# Mutating a minibinder against an SLH domain-containing protein

The surface this binder covered was a largely hydrophobic stretch of helices and loops, edged with polar and charged side chains. It belongs to an SLH domain-containing protein from Eubacteriales, and the sequence used may be just one domain of it.

Target sequence: MLYEKTTDKTPAPVSPNPFTDTTNPRILKAFALGITQGTSATTFTPNKLINRQECATMLFRTIKAIAPSADYSIAGVPDFPDQKDIDSWAAESTKYMSKLGIIKGDDKGYFMPKATTTGQEASGYGTATREAALLMSVRTYDAI

The 64-residue helical binder started as: SREELREEARERLRSLSPSERRFLAEFFRIFEESSELFRVFRRMFMSDEDVERFFLRRDVLREQ

In silico complex, binder last:
């Protein structure tokens, strides 16, 4: 078996590939880092549009992969006006990204967790796929 | 005013942990190195006003 050495600090993509719908080594690296778990045990669904709470969660997992021993407290971060629309699995990550000022609500504080842009009216342009968000996350990890 | 926004940015940055400040510094650097990644992030998460504040925060962080 030939082992390919990396010349940078990039961890190896997961092997064997658990997904039937992508071979992209950066997505497989994101899986190995825990940034994504796919959409099922064998699918990643790269072309599905990502929404705001999903992207916030991927970014939160990325910072945790970079600095796993850091304190990620959300104490004192208030609920969004639309907190009940944020799925429970995204509650911590959306608050943390807001705490950092990386991802903010609209001018009235609404997070809009299911939107695929800053607002629904931005439809028809600037949508992001799950693949694009994962590639952004992996590049962030690699740069640090 | 712009100076008021800068002072607000300084205050917010002081409230962050050293790890959080390092993360933000690298986050800003990545977006300077890849305009494509910045455009994707901007589209998802920023109004035009947010863009101005984003770069102002970057500038203030670098004064440290």
């Amino acid at each position: 078996m030939l082992y390919e050495k990396t010349t940078d600090k990039t961890p190896a993509p997961v092997s064997p590939n658990p997904f039937t719908d992508t071979t992209n080594p950066r997505i497989l690296k994101a899986f190995a880092l825990g940034i994504t778990q796919g959409t099922s045990a064998t699918t990643f669904t790269p072309n599905k549009l990502i929404n705001r709470q999903e992207c916030a969660t991927m970014l939160f997992r990325t910072i945790k992969a970079i600095a796993p021993s850091a304190d990620y407290s959300i104490a004192g971060v208030p609920d969004f006006p639309d907190q009940k629309d944020i799925d429970s699995w995204a509650a911590e990550s959306t608050k943390y990204m807001s705490k950092l000022g990386i991802i903010k609500g609209d001018d009235k504080g609404y997070f809009m967790p299911k939107a695929t842009t800053t607002g629904q009216e931005a439809s028809g342009y600037g949508t992001a796929t799950r693949e694009a968000a994962l590639l952004m996350s992996v590049r962030t990890y690699d740069a640090i | 005013s712009r100076e008021e926004l800068r002072e607000e940015a300084r205050e917010r940055l002081r409230s962050l942990s050293p790890s959080e400040r390092r993360f933000l510094a690298e986050f800003f650097r990545i977006f300077e190195e890849s305009s494509e990644l910045f455009r994707v992030f901007r589209r998802m998460f920023m109004s035009d006003e947010d863009v101005e504040r984003f770069f102002l925060r970057r500038d203030v962080l670098r004064e440290q």

All structures and binding changes here were computed, and none was measured. Each trial made a mutation in the incumbent, the best design up to that point, and was compared with it. Mutated positions are always the binder's.

## Trial 1: Glu26Ala

Glu26, in the binder's second helix, lay against target Ile144. Binding was evaluated for Glu26Ala, which was predicted to help greatly, and it became the incumbent.

Alanine touched target Thr140 and Ala143 as well as Ile144, and binder Arg29 gained a hydrogen bond to the backbone of Ala143. A small side chain probably let the helix settle closer.

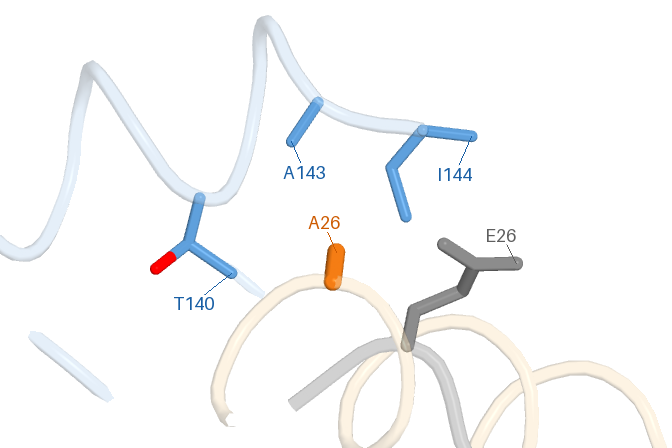
Glu26Ala beside target Thr140, Ala143 and Ile144, with the old side chain gray, the new one orange and target residues blue. Each close-up shows one of several predicted models, with close polar atoms joined by dashes; a bond that most other predictions lack is treated as absent in the text.

## Trial 2: Ile30Ala

One turn along, Ile30 rested on target Met136 and Arg139. The Ile30Ala variant lost predicted affinity and was dropped.

Alanine still reached Arg139 but not Met136, suggesting that this spot needed more hydrophobic bulk.

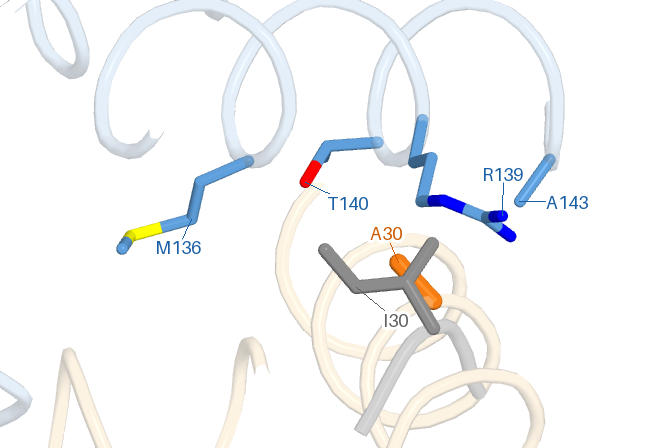
Ile30Ala with target Met136, Arg139, Thr140 and Ala143.

## Trial 3: Arg12Lys

Arg12, in the first helix, hydrogen-bonded to the backbone of target Lys99. With Arg12Lys, the modelled association seemed to hold, and the incumbent stayed.

Lysine made the same bond, so either long, positive donor apparently served.

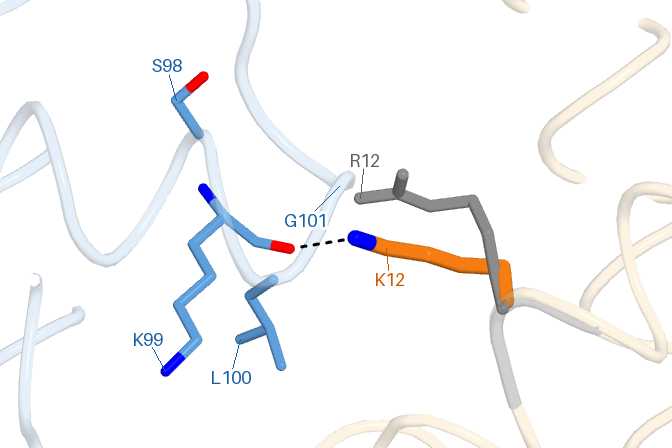
Arg12Lys near target Ser98, Lys99, Leu100 and Gly101.

## Trial 4: Phe45Leu

Phe45, in the third helix, sat against target Arg52, Cys55 and Ile103. Per the model, Phe45Leu probably lowered affinity sharply.

Leucine only grazed Arg52, the binder shifted, and its Arg43 lost a backbone hydrogen bond to target Thr118. A branched aliphatic group seemed a poor substitute for the flat ring.

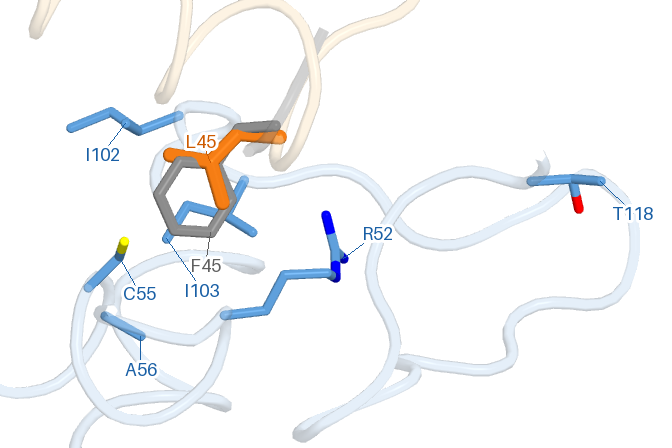
Phe45Leu among target Arg52, Cys55, Ala56, Ile102, Ile103 and Thr118.

## Trial 5: Phe27Tyr

Phe27, in the second helix, nestled among target Leu59, Ile102, Met136 and Thr140. Phe27Tyr was predicted to hurt binding badly.

Tyrosine kept only Ile102, and binder Ala26 and Ile30 lost contacts too. This mostly greasy site likely had no good place for a polar group.

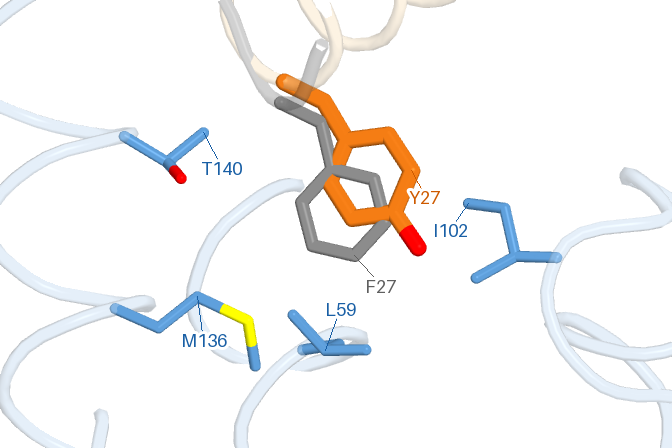
Phe27Tyr with target Leu59, Ile102, Met136 and Thr140.

## Trial 6: Glu20Phe

Glu20, early in the second helix, hydrogen-bonded to target Tyr96 and leaned on it and Leu100. The Glu20Phe variant lost a great deal of predicted affinity.

The ring touched target Ile63 and Leu100 but abandoned Tyr96, while binder Phe23 came away from target Thr62 and Leu100. The larger side chain may have disturbed its neighbor's fit, besides costing the hydrogen bond.

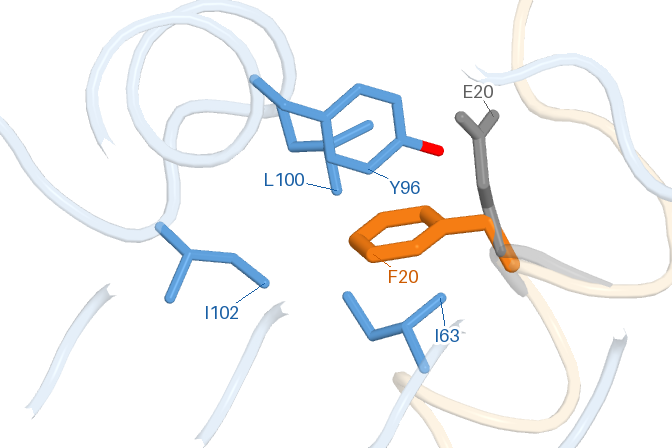
Glu20Phe beside target Ile63, Tyr96, Leu100 and Ile102.

## Trial 7: Phe45Tyr

Here tyrosine replaced the ring that met target Arg52, Cys55 and Ile103. With Phe45Tyr, the computed association seemed about unchanged, so the incumbent kept phenylalanine.

Tyrosine preserved those contacts and added hydrogen bonds to the backbone of target Arg52 and Ala56. These may simply have repaid the cost of taking the hydroxyl out of water.

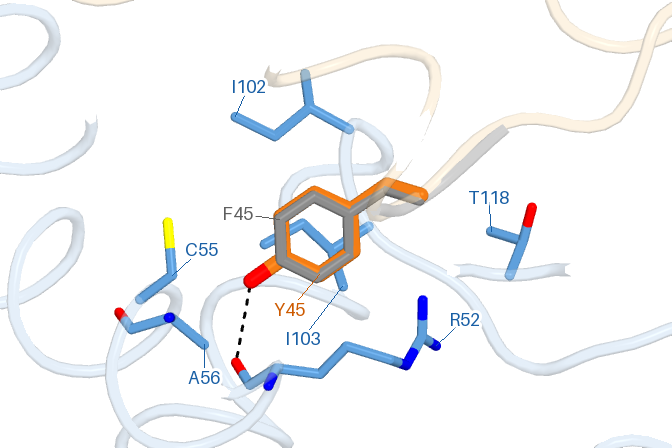
Phe45Tyr among target Arg52, Cys55, Ala56, Ile102, Ile103 and Thr118.

## Trial 8: Phe41His

Phe41, in the third helix, covered target Ile102, Ile103 and Met136. According to the model, Phe41His probably lowered affinity.

Histidine traded that packing for a hydrogen bond to the backbone of Ile102, apparently too little compensation on such a nonpolar patch.

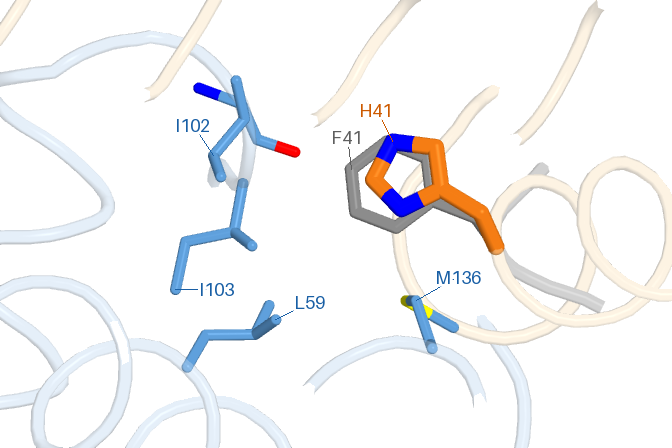
Phe41His with target Leu59, Ile102, Ile103 and Met136.

## Trial 9: Phe45Ala

This mutation removed the ring lying on target Arg52, Cys55 and Ile103. Evaluated for binding, Phe45Ala was predicted to hurt.

Alanine just brushed target Arg52 and Thr118, and the binder shifted, its Glu20 exchanging the bond to target Tyr96 for a salt bridge with Lys99. The ring probably helped fix the binding orientation.

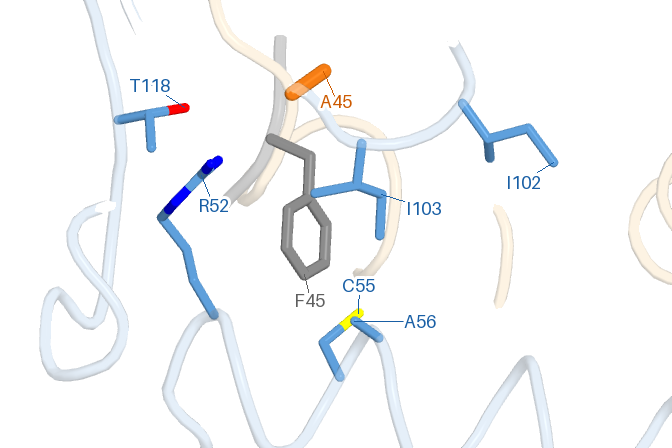
Phe45Ala among target Arg52, Cys55, Ala56, Ile102, Ile103 and Thr118.

## Trial 10: Glu20Arg

The charge was reversed at Glu20, which touched target Leu100 and hydrogen-bonded to Tyr96. The Glu20Arg variant suffered a large loss of predicted affinity.

Arginine kept those interactions and added a hydrogen bond to the backbone of target Asp71, so its own contacts did not explain the result. As with Glu20Phe, binder Phe23 lost target Thr62, hinting that extra bulk was unwelcome.

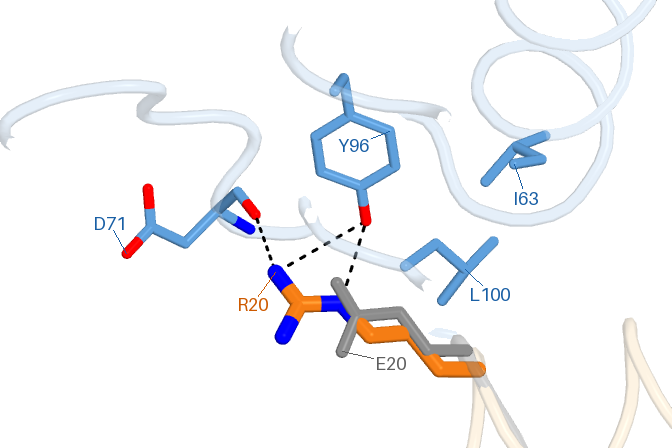
Glu20Arg near target Ile63, Asp71, Tyr96 and Leu100.

## Trial 11: Arg42Asn

Arg42, in the third helix, made only glancing contact with target Thr118. With Arg42Asn, the modelled association seemed to deteriorate severely.

Asparagine's contact was equally faint, leaving the drop unexplained. Asparagine is a poor helix former, so the cause may have lain within the binder.

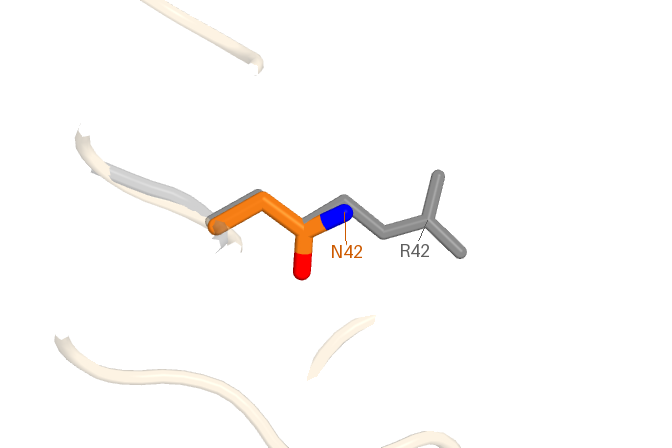
Arg42Asn, with no target residue close enough to be drawn.

## Trial 12: Arg39Met

Arg39, in the same helix, scarcely reached target Tyr125. Per the model, Arg39Met probably did not alter affinity, and it was not kept.

Methionine settled against Tyr125, but this contact was perhaps too peripheral to matter.

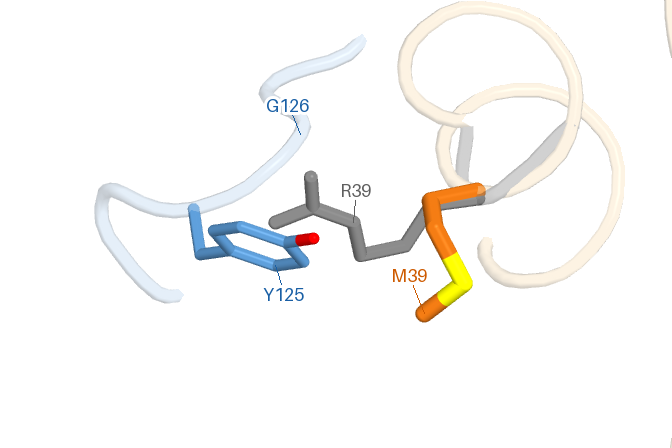
Arg39Met beside target Tyr125 and Gly126.

## Trial 13: Phe45Thr

Threonine took the place of the ring contacting target Arg52, Cys55 and Ile103. Phe45Thr was predicted to harm binding greatly.

Only Ile103 stayed in contact. The results at this position pointed to a need for an aromatic ring, though size alone could not explain why alanine fared less badly than leucine or threonine.

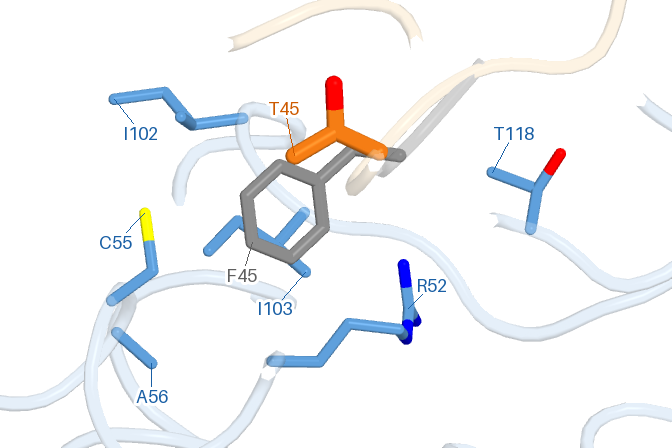
Phe45Thr among target Arg52, Cys55, Ala56, Ile102, Ile103 and Thr118.

## Trial 14: Ile30Gln

Ile30 offered a nonpolar surface to target Met136 and Arg139. The Ile30Gln variant lost much of its predicted affinity.

Glutamine touched both and hydrogen-bonded to target Thr140 and the backbone of Met136. Burying an amide probably cost more than those bonds returned, which, together with Ile30Ala, suggested a site suited to a sizable hydrophobe.

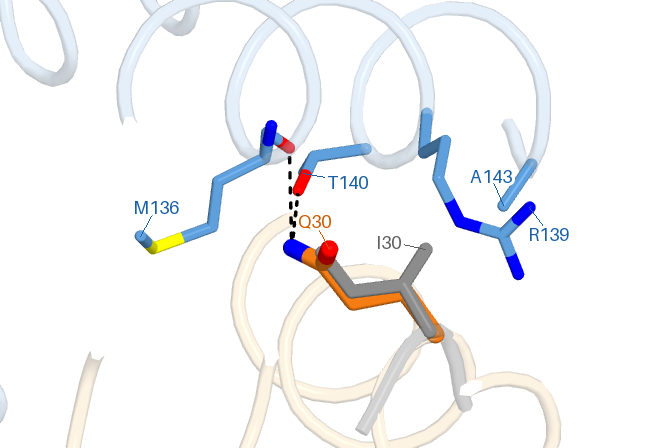
Ile30Gln with target Met136, Arg139, Thr140 and Ala143.

## Trial 15: Phe27His

Histidine replaced the ring enclosed by target Leu59, Ile102, Met136 and Thr140. With Phe27His, the computed association seemed to weaken drastically.

Only Thr140 remained in contact. Since tyrosine had also fared poorly, the site appeared to favor a ring that was fully nonpolar.

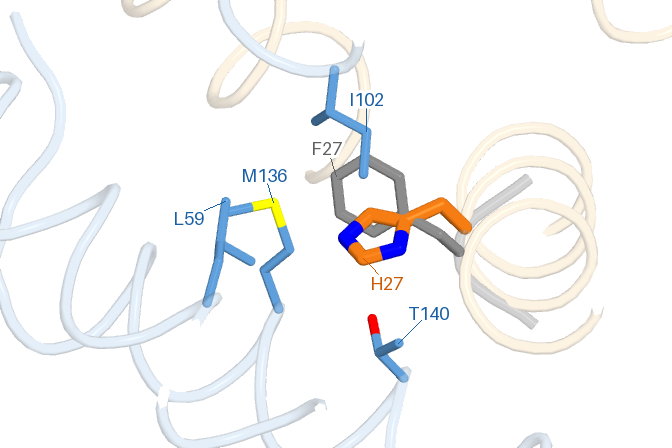
Phe27His with target Leu59, Ile102, Met136 and Thr140.

## Trial 16: Arg57Phe

Arg57, in the fourth helix, lay against target Gly101 and hydrogen-bonded to the backbone of Leu100 and Gly101. Per the model, Arg57Phe probably boosted affinity, and it became the incumbent, with Ala26 retained.

Phenylalanine gave up the hydrogen bonds but covered Gly101 and Ile102. Binder Arg12 also gained contact with target Gly101, and binder Leu24 with target Ile102. Glycine leaves the backbone accessible to a flat ring, which likely extended the hydrophobic interface.

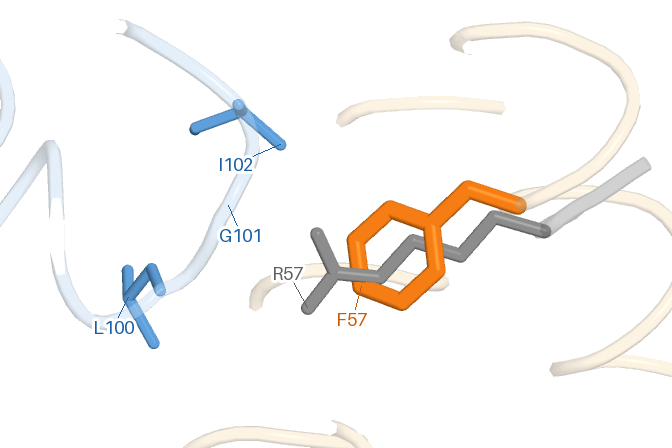
Arg57Phe beside target Leu100, Gly101 and Ile102.

## Trial 17: Ala26Ile

Ala26 fitted against target Thr140, Ala143 and Ile144. Binding was evaluated for Ala26Ile, which was predicted to do major harm, so alanine stayed.

Isoleucine touched the same residues, but binder Phe23, Phe27 and Arg29 lost contact with target Thr62, Thr140 and Ala143, respectively. It probably wedged the helices apart, implying that smallness mattered more here than hydrophobicity.

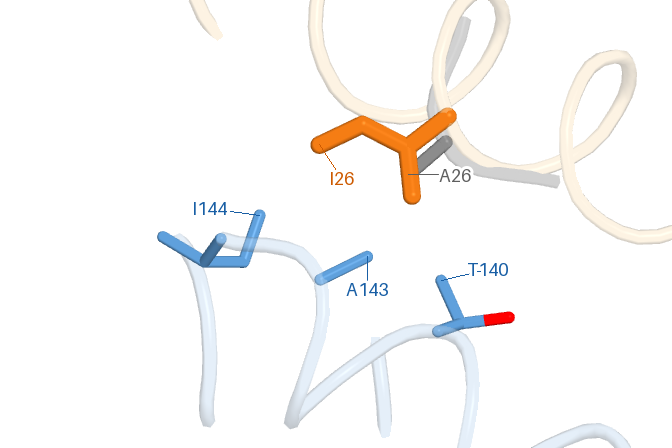
Ala26Ile beside target Thr140, Ala143 and Ile144.

## The final design

The best design carried Glu26Ala and Arg57Phe. It was predicted to bind far better than the starting design, and its interface was modelled with confidence.

Final sequence: SREELREEARERLRSLSPSERRFLAAFFRIFEESSELFRVFRRMFMSDEDVERFFLFRDVLREQ

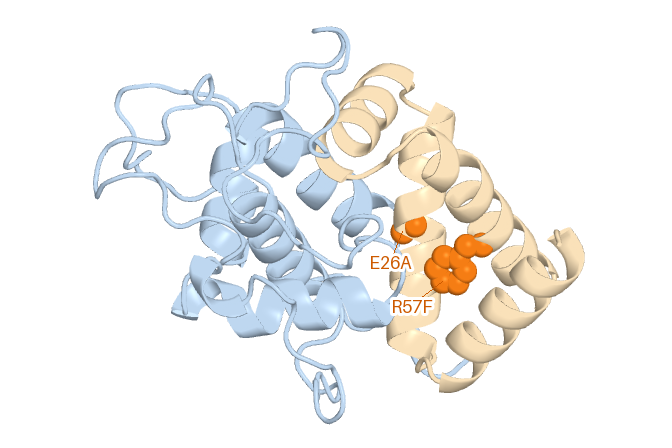
The whole final complex, with the target pale blue, the binder pale orange and the side chains that differ from the start as orange spheres.

## What this target wants from a binder

The predictions favored a core of binder aromatics: Phe27 by target Leu59 and Ile102, Phe41 over Ile102, Ile103 and Met136, and phenylalanine or tyrosine at 45 against Arg52, Cys55 and Ile103. They also favored binder Phe57 over target Gly101 and Ile102, hydrophobic Ile30 on target Met136, and a small residue at 26 facing target Thr140, Ala143 and Ile144. Binder Phe23 and Met44 made broad contacts but were never mutated.

Among the binder's polar positions, Glu20 by target Tyr96 and Arg42 were best left alone, while 12 accepted lysine and 39 methionine. The changes to avoid, by these predictions, were bulk at 20 or 26, loss of the ring at 45, shrinking 30, and polar groups at 27, 30 or 41, even where they formed new hydrogen bonds.